The target was a DUF1857-domain-containing protein from Magnaporthales.

Target sequence: MVTTLHHAHTEPINPPGAEPALTREQVWAGLQRKVRSPAEFVPVIDSYHILSEAGDVVTRTVQFKPNFGPEGKITEVCTSYHPTQILYEMDTGDKVSNVISAGPTGEPTDLFLTYVFDLQNPKGDTESNAKVAKAAVVGTITKIRQLAKEGKI

Starting binder sequence: EEMSPELKKELEELMKEMEEFLKKVVEEQGVDFEEFKDDLTSVERLLLLMIVRYAKAAGDMEGARNAFVELIKKKRQ

A model of the two together, with the target as the first chain:
Amino acid sequence: MVTTLHHAHTEPINPPGAEPALTREQVWAGLQRKVRSPAEFVPVIDSYHILSEAGDVVTRTVQFKPNFGPEGKITEVCTSYHPTQILYEMDTGDKVSNVISAGPTGEPTDLFLTYVFDLQNPKGDTESNAKVAKAAVVGTITKIRQLAKEGKI
Amino acid sequence: EEMSPELKKELEELMKEMEEFLKKVVEEQGVDFEEFKDDLTSVERLLLLMIVRYAKAAGDMEGARNAFVELIKKKRQ
């Protein structure tokens, strides 16, 4: 029997005190960098290879460090819906979305990053997976802000 | 593509720090570290690593300890 986990986690991109404040364009650029250079964002990725780039679709393989992720080489089809969403479809049947959404004030920097996870036969329990999801979102925002500080985004 | 030598070294140091911190907290809870370590799932290992990484960046290792204690207690249920 296949068990599934469906979970979403959201964090503010520019909470009070965030410096520098990130624009939608900077966050999008950061997410595009994550698609093509995932080891910079996901520290347990051991290796990756971009198989193709065609339009808004990037196909890549990813391999994780032993005991820190799925075993073996995972093929991912990453589809970009600029300027809002990237959908990752893994050959395991798992899906992840990265979504940049506007916040309630309407201000340009009132932005949120949401990761949506649709996992099949997840390892670990629901609570552990939810905490990893939070860490992944926070880590992505932190890395993008660091890159912006360094002038790389 | 493969991680740069600098990133590989940073990851190795982080994994070592996480393991040392885990050992300390596990033993403080009266639990055998080697037995506990062997019972962790890959998701739990990733979670612990990410907790240490972010706690170091935020200067909040007490928060990391509390999160580790919570996981240890849950696994022992």

All structures and effects on binding described here were computed predictions, not laboratory measurements.

## Step 1: Ser42Leu

The starting binder, which had no reliable placement on the target, served as the first reference, the design to beat. Ser42Leu exchanged a small polar residue in its helix 3 for a larger hydrophobic one. The variant was predicted to underperform the reference and was dropped. It also lacked a reliable placement, so no contacts could explain the decline.

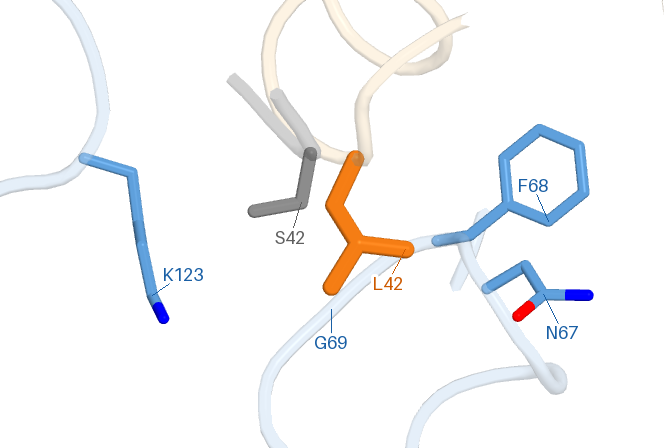
Ser42Leu is shown near target Asn67, Phe68, Gly69 and Lys123, with the old side chain gray, the new one orange and target residues blue. In every panel, a dashed line is a polar contact in that particular model; the description keeps to bonds found in a majority of the models.

## Step 2: Glu44Leu

Glu44Leu removed a negative charge from helix 3, at a position with no assignable contacts. In the model, the variant behaved as a compromised binder and was set aside. Its position on the target remained uncertain, leaving the cause open.

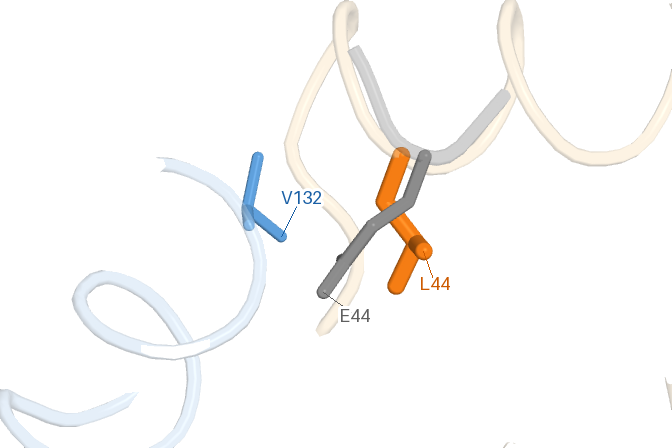
Glu44Leu is shown near target Val132, with the old binder superimposed on the new pose.

## Step 3: Ser42Glu

Ser42Glu put a longer, acidic side chain in place of the serine, whose partners were still unknown. Versus the reference, it was predicted to bind worse, again without a dependable pose, and serine stayed. Since both a hydrophobic and a charged replacement had fared worse, small size may have mattered here.

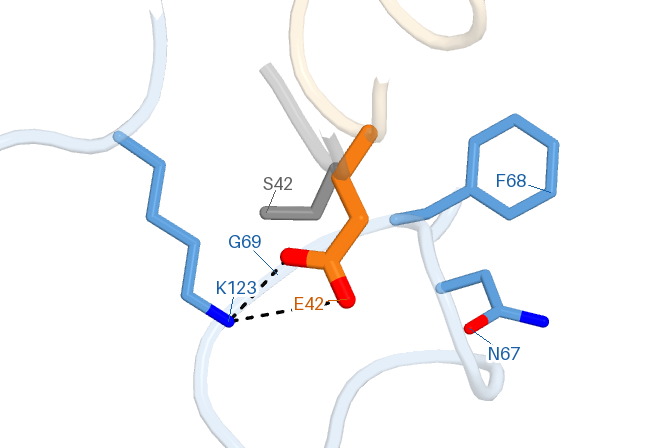
Ser42Glu is shown with target Asn67, Phe68, Gly69 and Lys123.

## Step 4: Tyr54Thr

Tyr54Thr replaced a bulky aromatic residue in helix 3, also without assignable contacts, with a compact one. Predicted binding improved, and this variant became the reference. The binder now had a credible pose, with Thr54 just grazing target Val138, Gly139 and Thr142. Glycine lets a neighbouring helix come close, so the tyrosine ring had probably been too large for this spot.

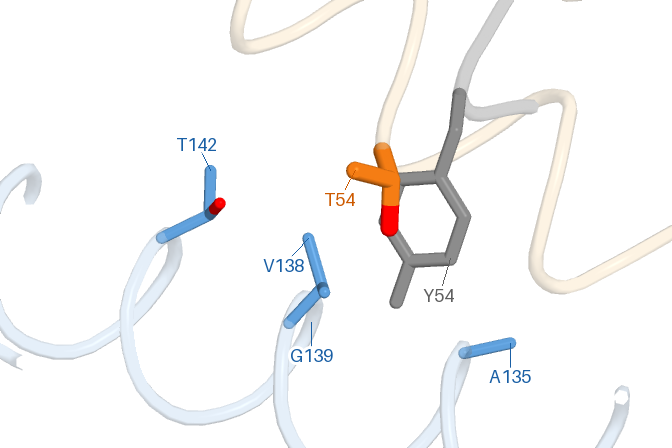
Tyr54Thr is shown opposite target Ala135, Val138, Gly139 and Thr142.

## Step 5: Glu1Gln

Glu1Gln neutralized the first side chain of the binder's N-terminal loop, which had brushed target Tyr48, His49 and Ile50. The variant's computed affinity came out about even with the reference, and it was not kept. Gln1 rested against target Ile50, but a contact at a mobile chain end was probably worth little.

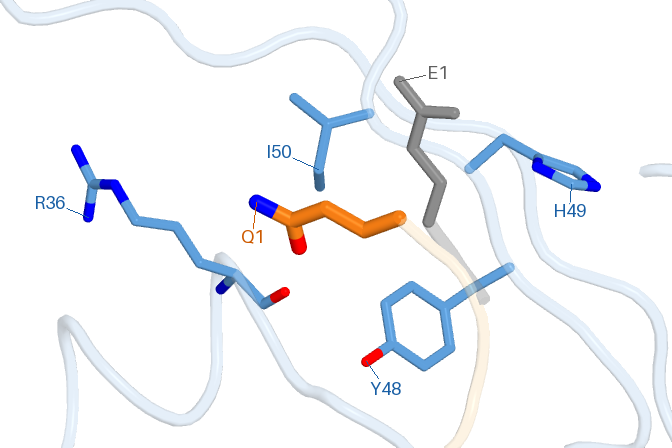
Glu1Gln is shown beside target Arg36, Tyr48, His49 and Ile50.

## Step 6: Leu47Ile

Leu47Ile reshaped a helix 3 residue that lay against target Lys131 and Val132. On this prediction, the substitution would make binding far weaker, so leucine stayed. The binder could no longer be placed reliably. Isoleucine has the same atoms as leucine but branches nearer the backbone, which may have spoiled a close fit or strained the helix.

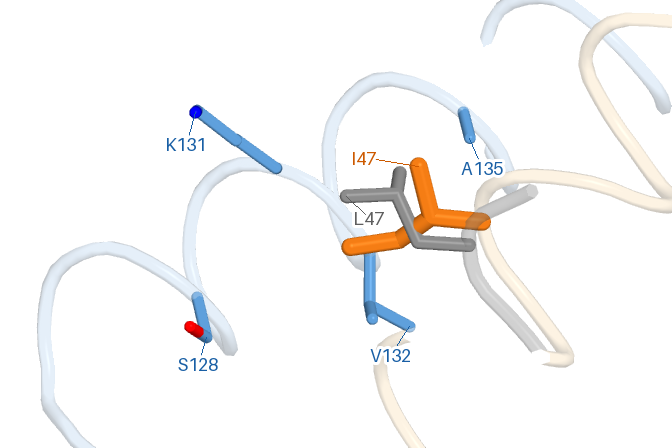
Leu47Ile is shown with target Ser128, Lys131, Val132 and Ala135.

## Step 7: Arg53Val

Arg53Val shortened a helix 3 residue that hydrogen-bonded to the backbone of target Phe41 and leaned on both Phe41 and Pro43. The modelled binder underperformed the reference and was discarded. No trustworthy pose remained, plausibly because valine's side chain has neither arginine's reach nor its hydrogen-bond donors.

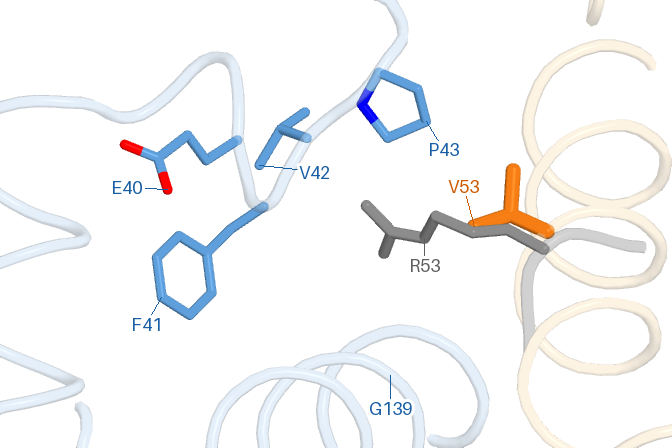
Arg53Val is shown near target Glu40, Phe41, Val42 and Pro43.

## Step 8: Leu11Pro

Leu11Pro altered a helix 1 residue that touched target Pro43. In the prediction, the variant behaved much like the reference and was not adopted. Pro11 kept that contact, although binder Leu49 lost its packing with target Pro43, and binder Arg53 with target Phe41. Proline usually disrupts helices, and the contacts did not explain why it was tolerated.

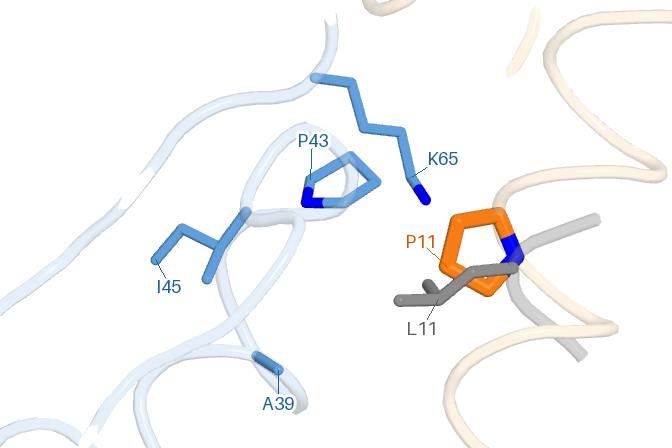
Leu11Pro is shown with target Ala39, Pro43, Ile45 and Lys65.

## Step 9: Val43His

Val43His introduced a polar ring in helix 3, where valine had met target Lys123, Gly124, Ser128 and Asn129. It was predicted to bind about as well as the reference, which stayed in place.

His43 hydrogen-bonded to target Ser128 and the Lys123 backbone. Binder Glu1 gained a backbone hydrogen bond and packing with target Tyr48, and binder Leu47 reached target Ser128. However, binder Met3, Leu14 and Leu46 lost touch with target Tyr48, Pro43 and Val132, respectively. The gains and losses may have cancelled.

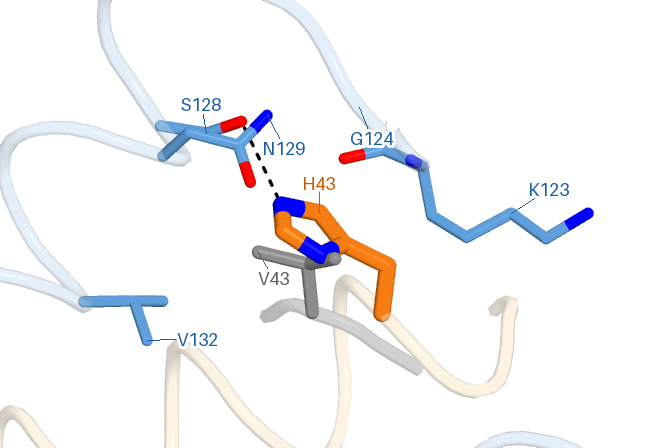
Val43His is shown among target Lys123, Gly124, Ser128 and Asn129.

## Step 10: Glu1Arg

Glu1Arg reversed the charge of the terminal side chain that skimmed target Tyr48, His49 and Ile50. Predicted binding was essentially unaffected, and glutamate stayed. Arg1 made the same faint contacts, suggesting that charge mattered little here.

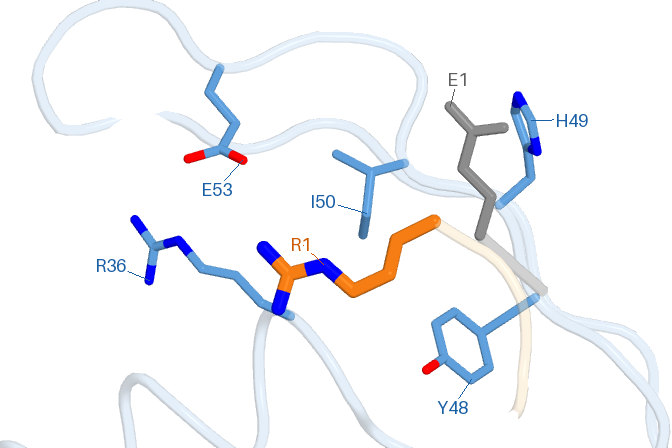
Glu1Arg is shown near target Arg36, Tyr48, His49, Ile50 and Glu53.

## Step 11: Arg45Trp

Arg45Trp placed a large aromatic group in helix 3, where arginine had lain along target Asn67 and Phe68. Its computed affinity came out far behind the reference, and it was rejected. The variant had no dependable pose. Arginine can bend along a surface while keeping its charge in water, which tryptophan's rigid rings probably could not imitate.

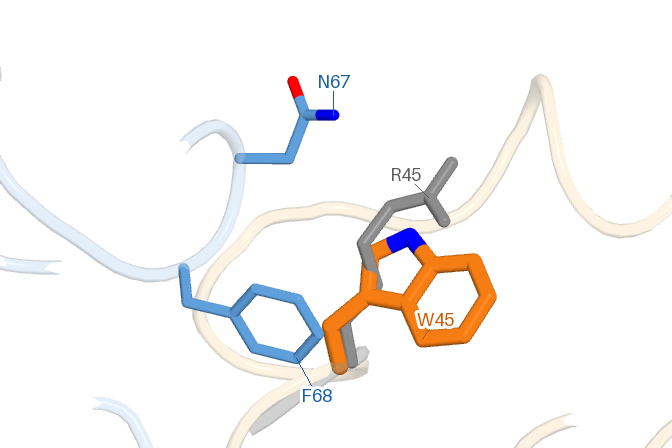
Arg45Trp is shown beside target Asn67 and Phe68.

## Step 12: Leu46Met

Leu46Met put an unbranched hydrophobic side chain in helix 3, where leucine had contacted target Val44 and Val132. On this prediction, binding would be far stronger, and the variant became the reference, carrying Tyr54Thr+Leu46Met.

Met46 kept target Val44 but not Val132, while Lys74 in binder helix 4 gained contact with target Glu127. Methionine's flexibility may have let the binder settle more comfortably, although these modest contact changes did not explain the size of the gain.

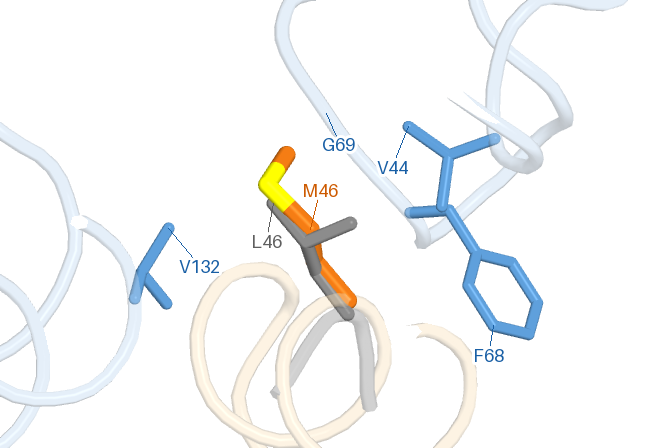
Leu46Met is shown with target Val44, Phe68, Gly69 and Val132.

## Step 13: Met50Phe

Met50Phe changed a helix 3 residue seated on target Pro43, Ala135 and Ala136. The binder was predicted to perform like the reference, so methionine was retained. Phe50 kept those partners and added target Val42 and Val132, and binder Met46 also reached Val132. This nonpolar patch apparently accepted either side chain, with no evident benefit from the extra contacts.

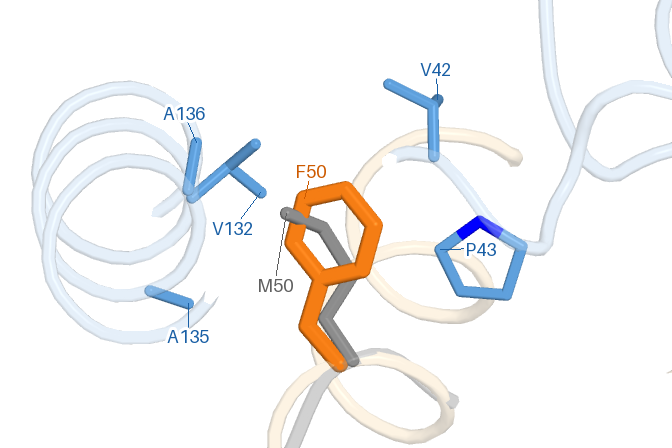
Met50Phe is shown against target Val42, Pro43, Val132, Ala135 and Ala136.

## Step 14: Glu1Gln

Glu1Gln was tried on the newer reference, in which the glutamate lightly touched target Ser47, Tyr48 and His49. The modelled variant behaved as a roughly equivalent binder and was not carried forward. Gln1 again settled on target Ile50, probably too peripheral a contact to matter.

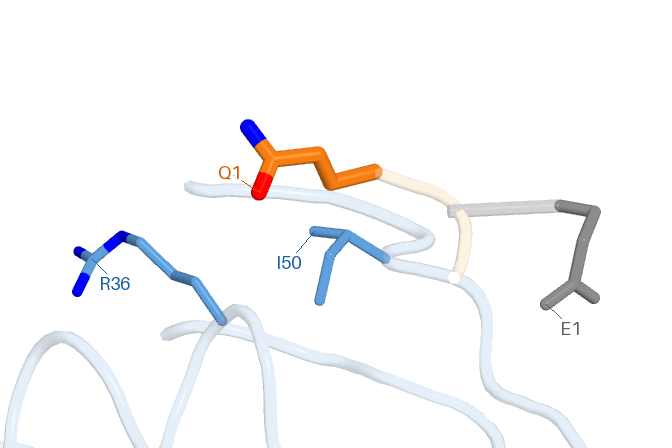
Glu1Gln is shown near target Arg36 and Ile50, with the old binder superimposed on the new pose.

## Step 15: Ala57Ile

Ala57Ile enlarged a helix 3 residue that scarcely reached target Thr142 and Gln146. Versus the reference, it was predicted to bind better, and it joined the retained substitutions.

Ile57 fitted against target Thr142, Lys143 and Gln146. Binder Thr54 now sat more closely on target Gly139 and Thr142, although binder Val43 lost target Asn129. Even polar side chains offer carbon surfaces, and isoleucine likely filled a gap beside them that alanine had left open.

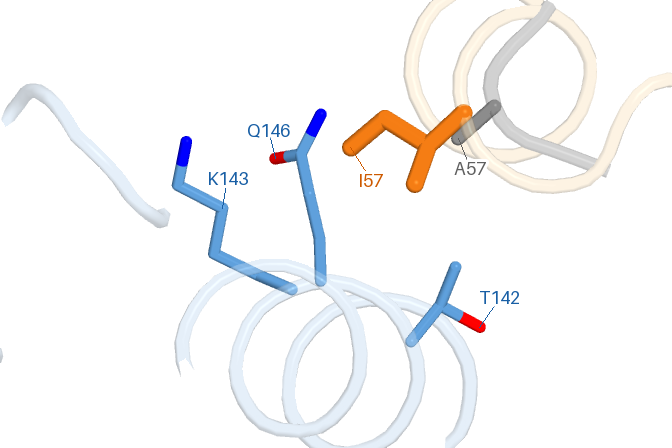
Ala57Ile is shown with target Thr142, Lys143 and Gln146.

## Step 16: Leu49Phe

Leu49Phe added a ring in helix 3, where leucine had nestled against target Pro43, Val44 and Phe68. Predicted binding suffered, and leucine stayed. Phe49 kept those partners and reached target Lys65, but binder Leu14 and Met50 lost target Pro43, and binder Glu2 lost target Tyr48. The added bulk may have pushed other parts of the binder out of position.

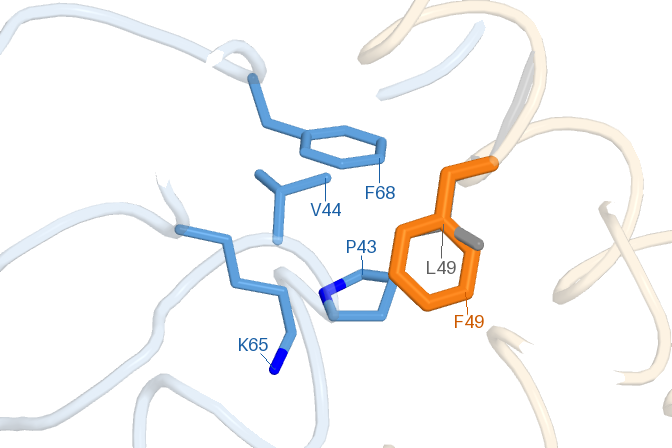
Leu49Phe is shown among target Pro43, Val44, Lys65 and Phe68.

## Step 17: Glu1Asn

Glu1Asn shortened and neutralized the terminal side chain, which by now only grazed target His49. Its expected affinity came out about even with the reference, which was retained. Asn1 lay against target Ile50 and formed a backbone-to-backbone hydrogen bond with it, while binder Glu2 lost target Tyr48. The loop seemingly traded one minor contact for another.

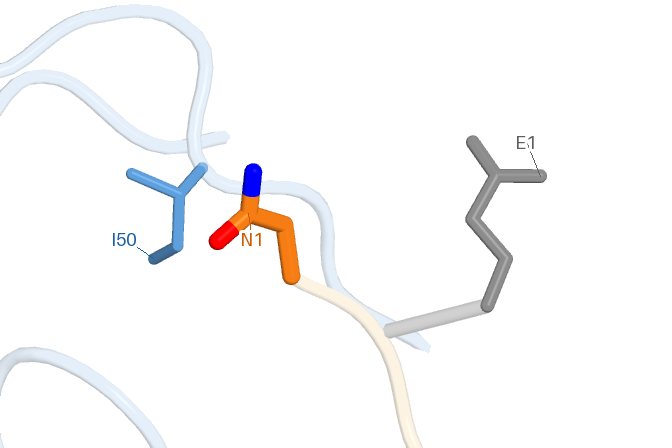
Glu1Asn is shown beside target Ile50, with the old binder superimposed on the new pose.

## What the predictions favored

The best design was Tyr54Thr+Leu46Met+Ala57Ile, which had a confidently modelled interface and was predicted to bind far better than the start.

Final binder sequence: EEMSPELKKELEELMKEMEEFLKKVVEEQGVDFEEFKDDLTSVERMLLLMIVRTAKIAGDMEGARNAFVELIKKKRQ

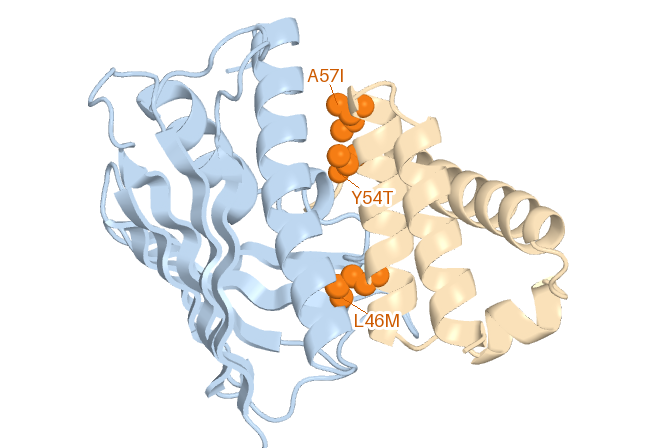
The whole final complex is shown with the target pale blue, the binder pale orange and the side chains of Tyr54Thr+Leu46Met+Ala57Ile as orange spheres.

The predictions favored an interface carried by binder helix 3, with a hydrophobic centre. Flexible methionine suited position 46, and leucine position 49, both against target Val44 and Phe68. Leucine also suited position 47, against target Lys131 and Val132, while position 50 accepted methionine or phenylalanine. Farther along, the preference was for compact threonine at 54, opposite target Gly139, and a larger hydrophobic residue, isoleucine, at 57.

Around this centre, the predictions favored keeping the binder's small Ser42 and flexible Arg45 beside target Asn67 and Phe68, and its long Arg53, which in the final model hydrogen-bonded to the backbone of target Glu40. Hydrophobic residues in binder helix 1 added support around target Pro43 and Phe68, and binder Lys74 formed a salt bridge with target Glu127, although Lys74 was never varied. Binder position 1 was indifferent to every replacement tried, and positions 11 and 43 each tolerated the one tested.

The binder changes to avoid, on these predictions, were larger residues at 42, leucine for glutamate at 44, valine at 53, the aromatic residues tried at 49 and 54, and above all tryptophan at 45 or isoleucine at 47.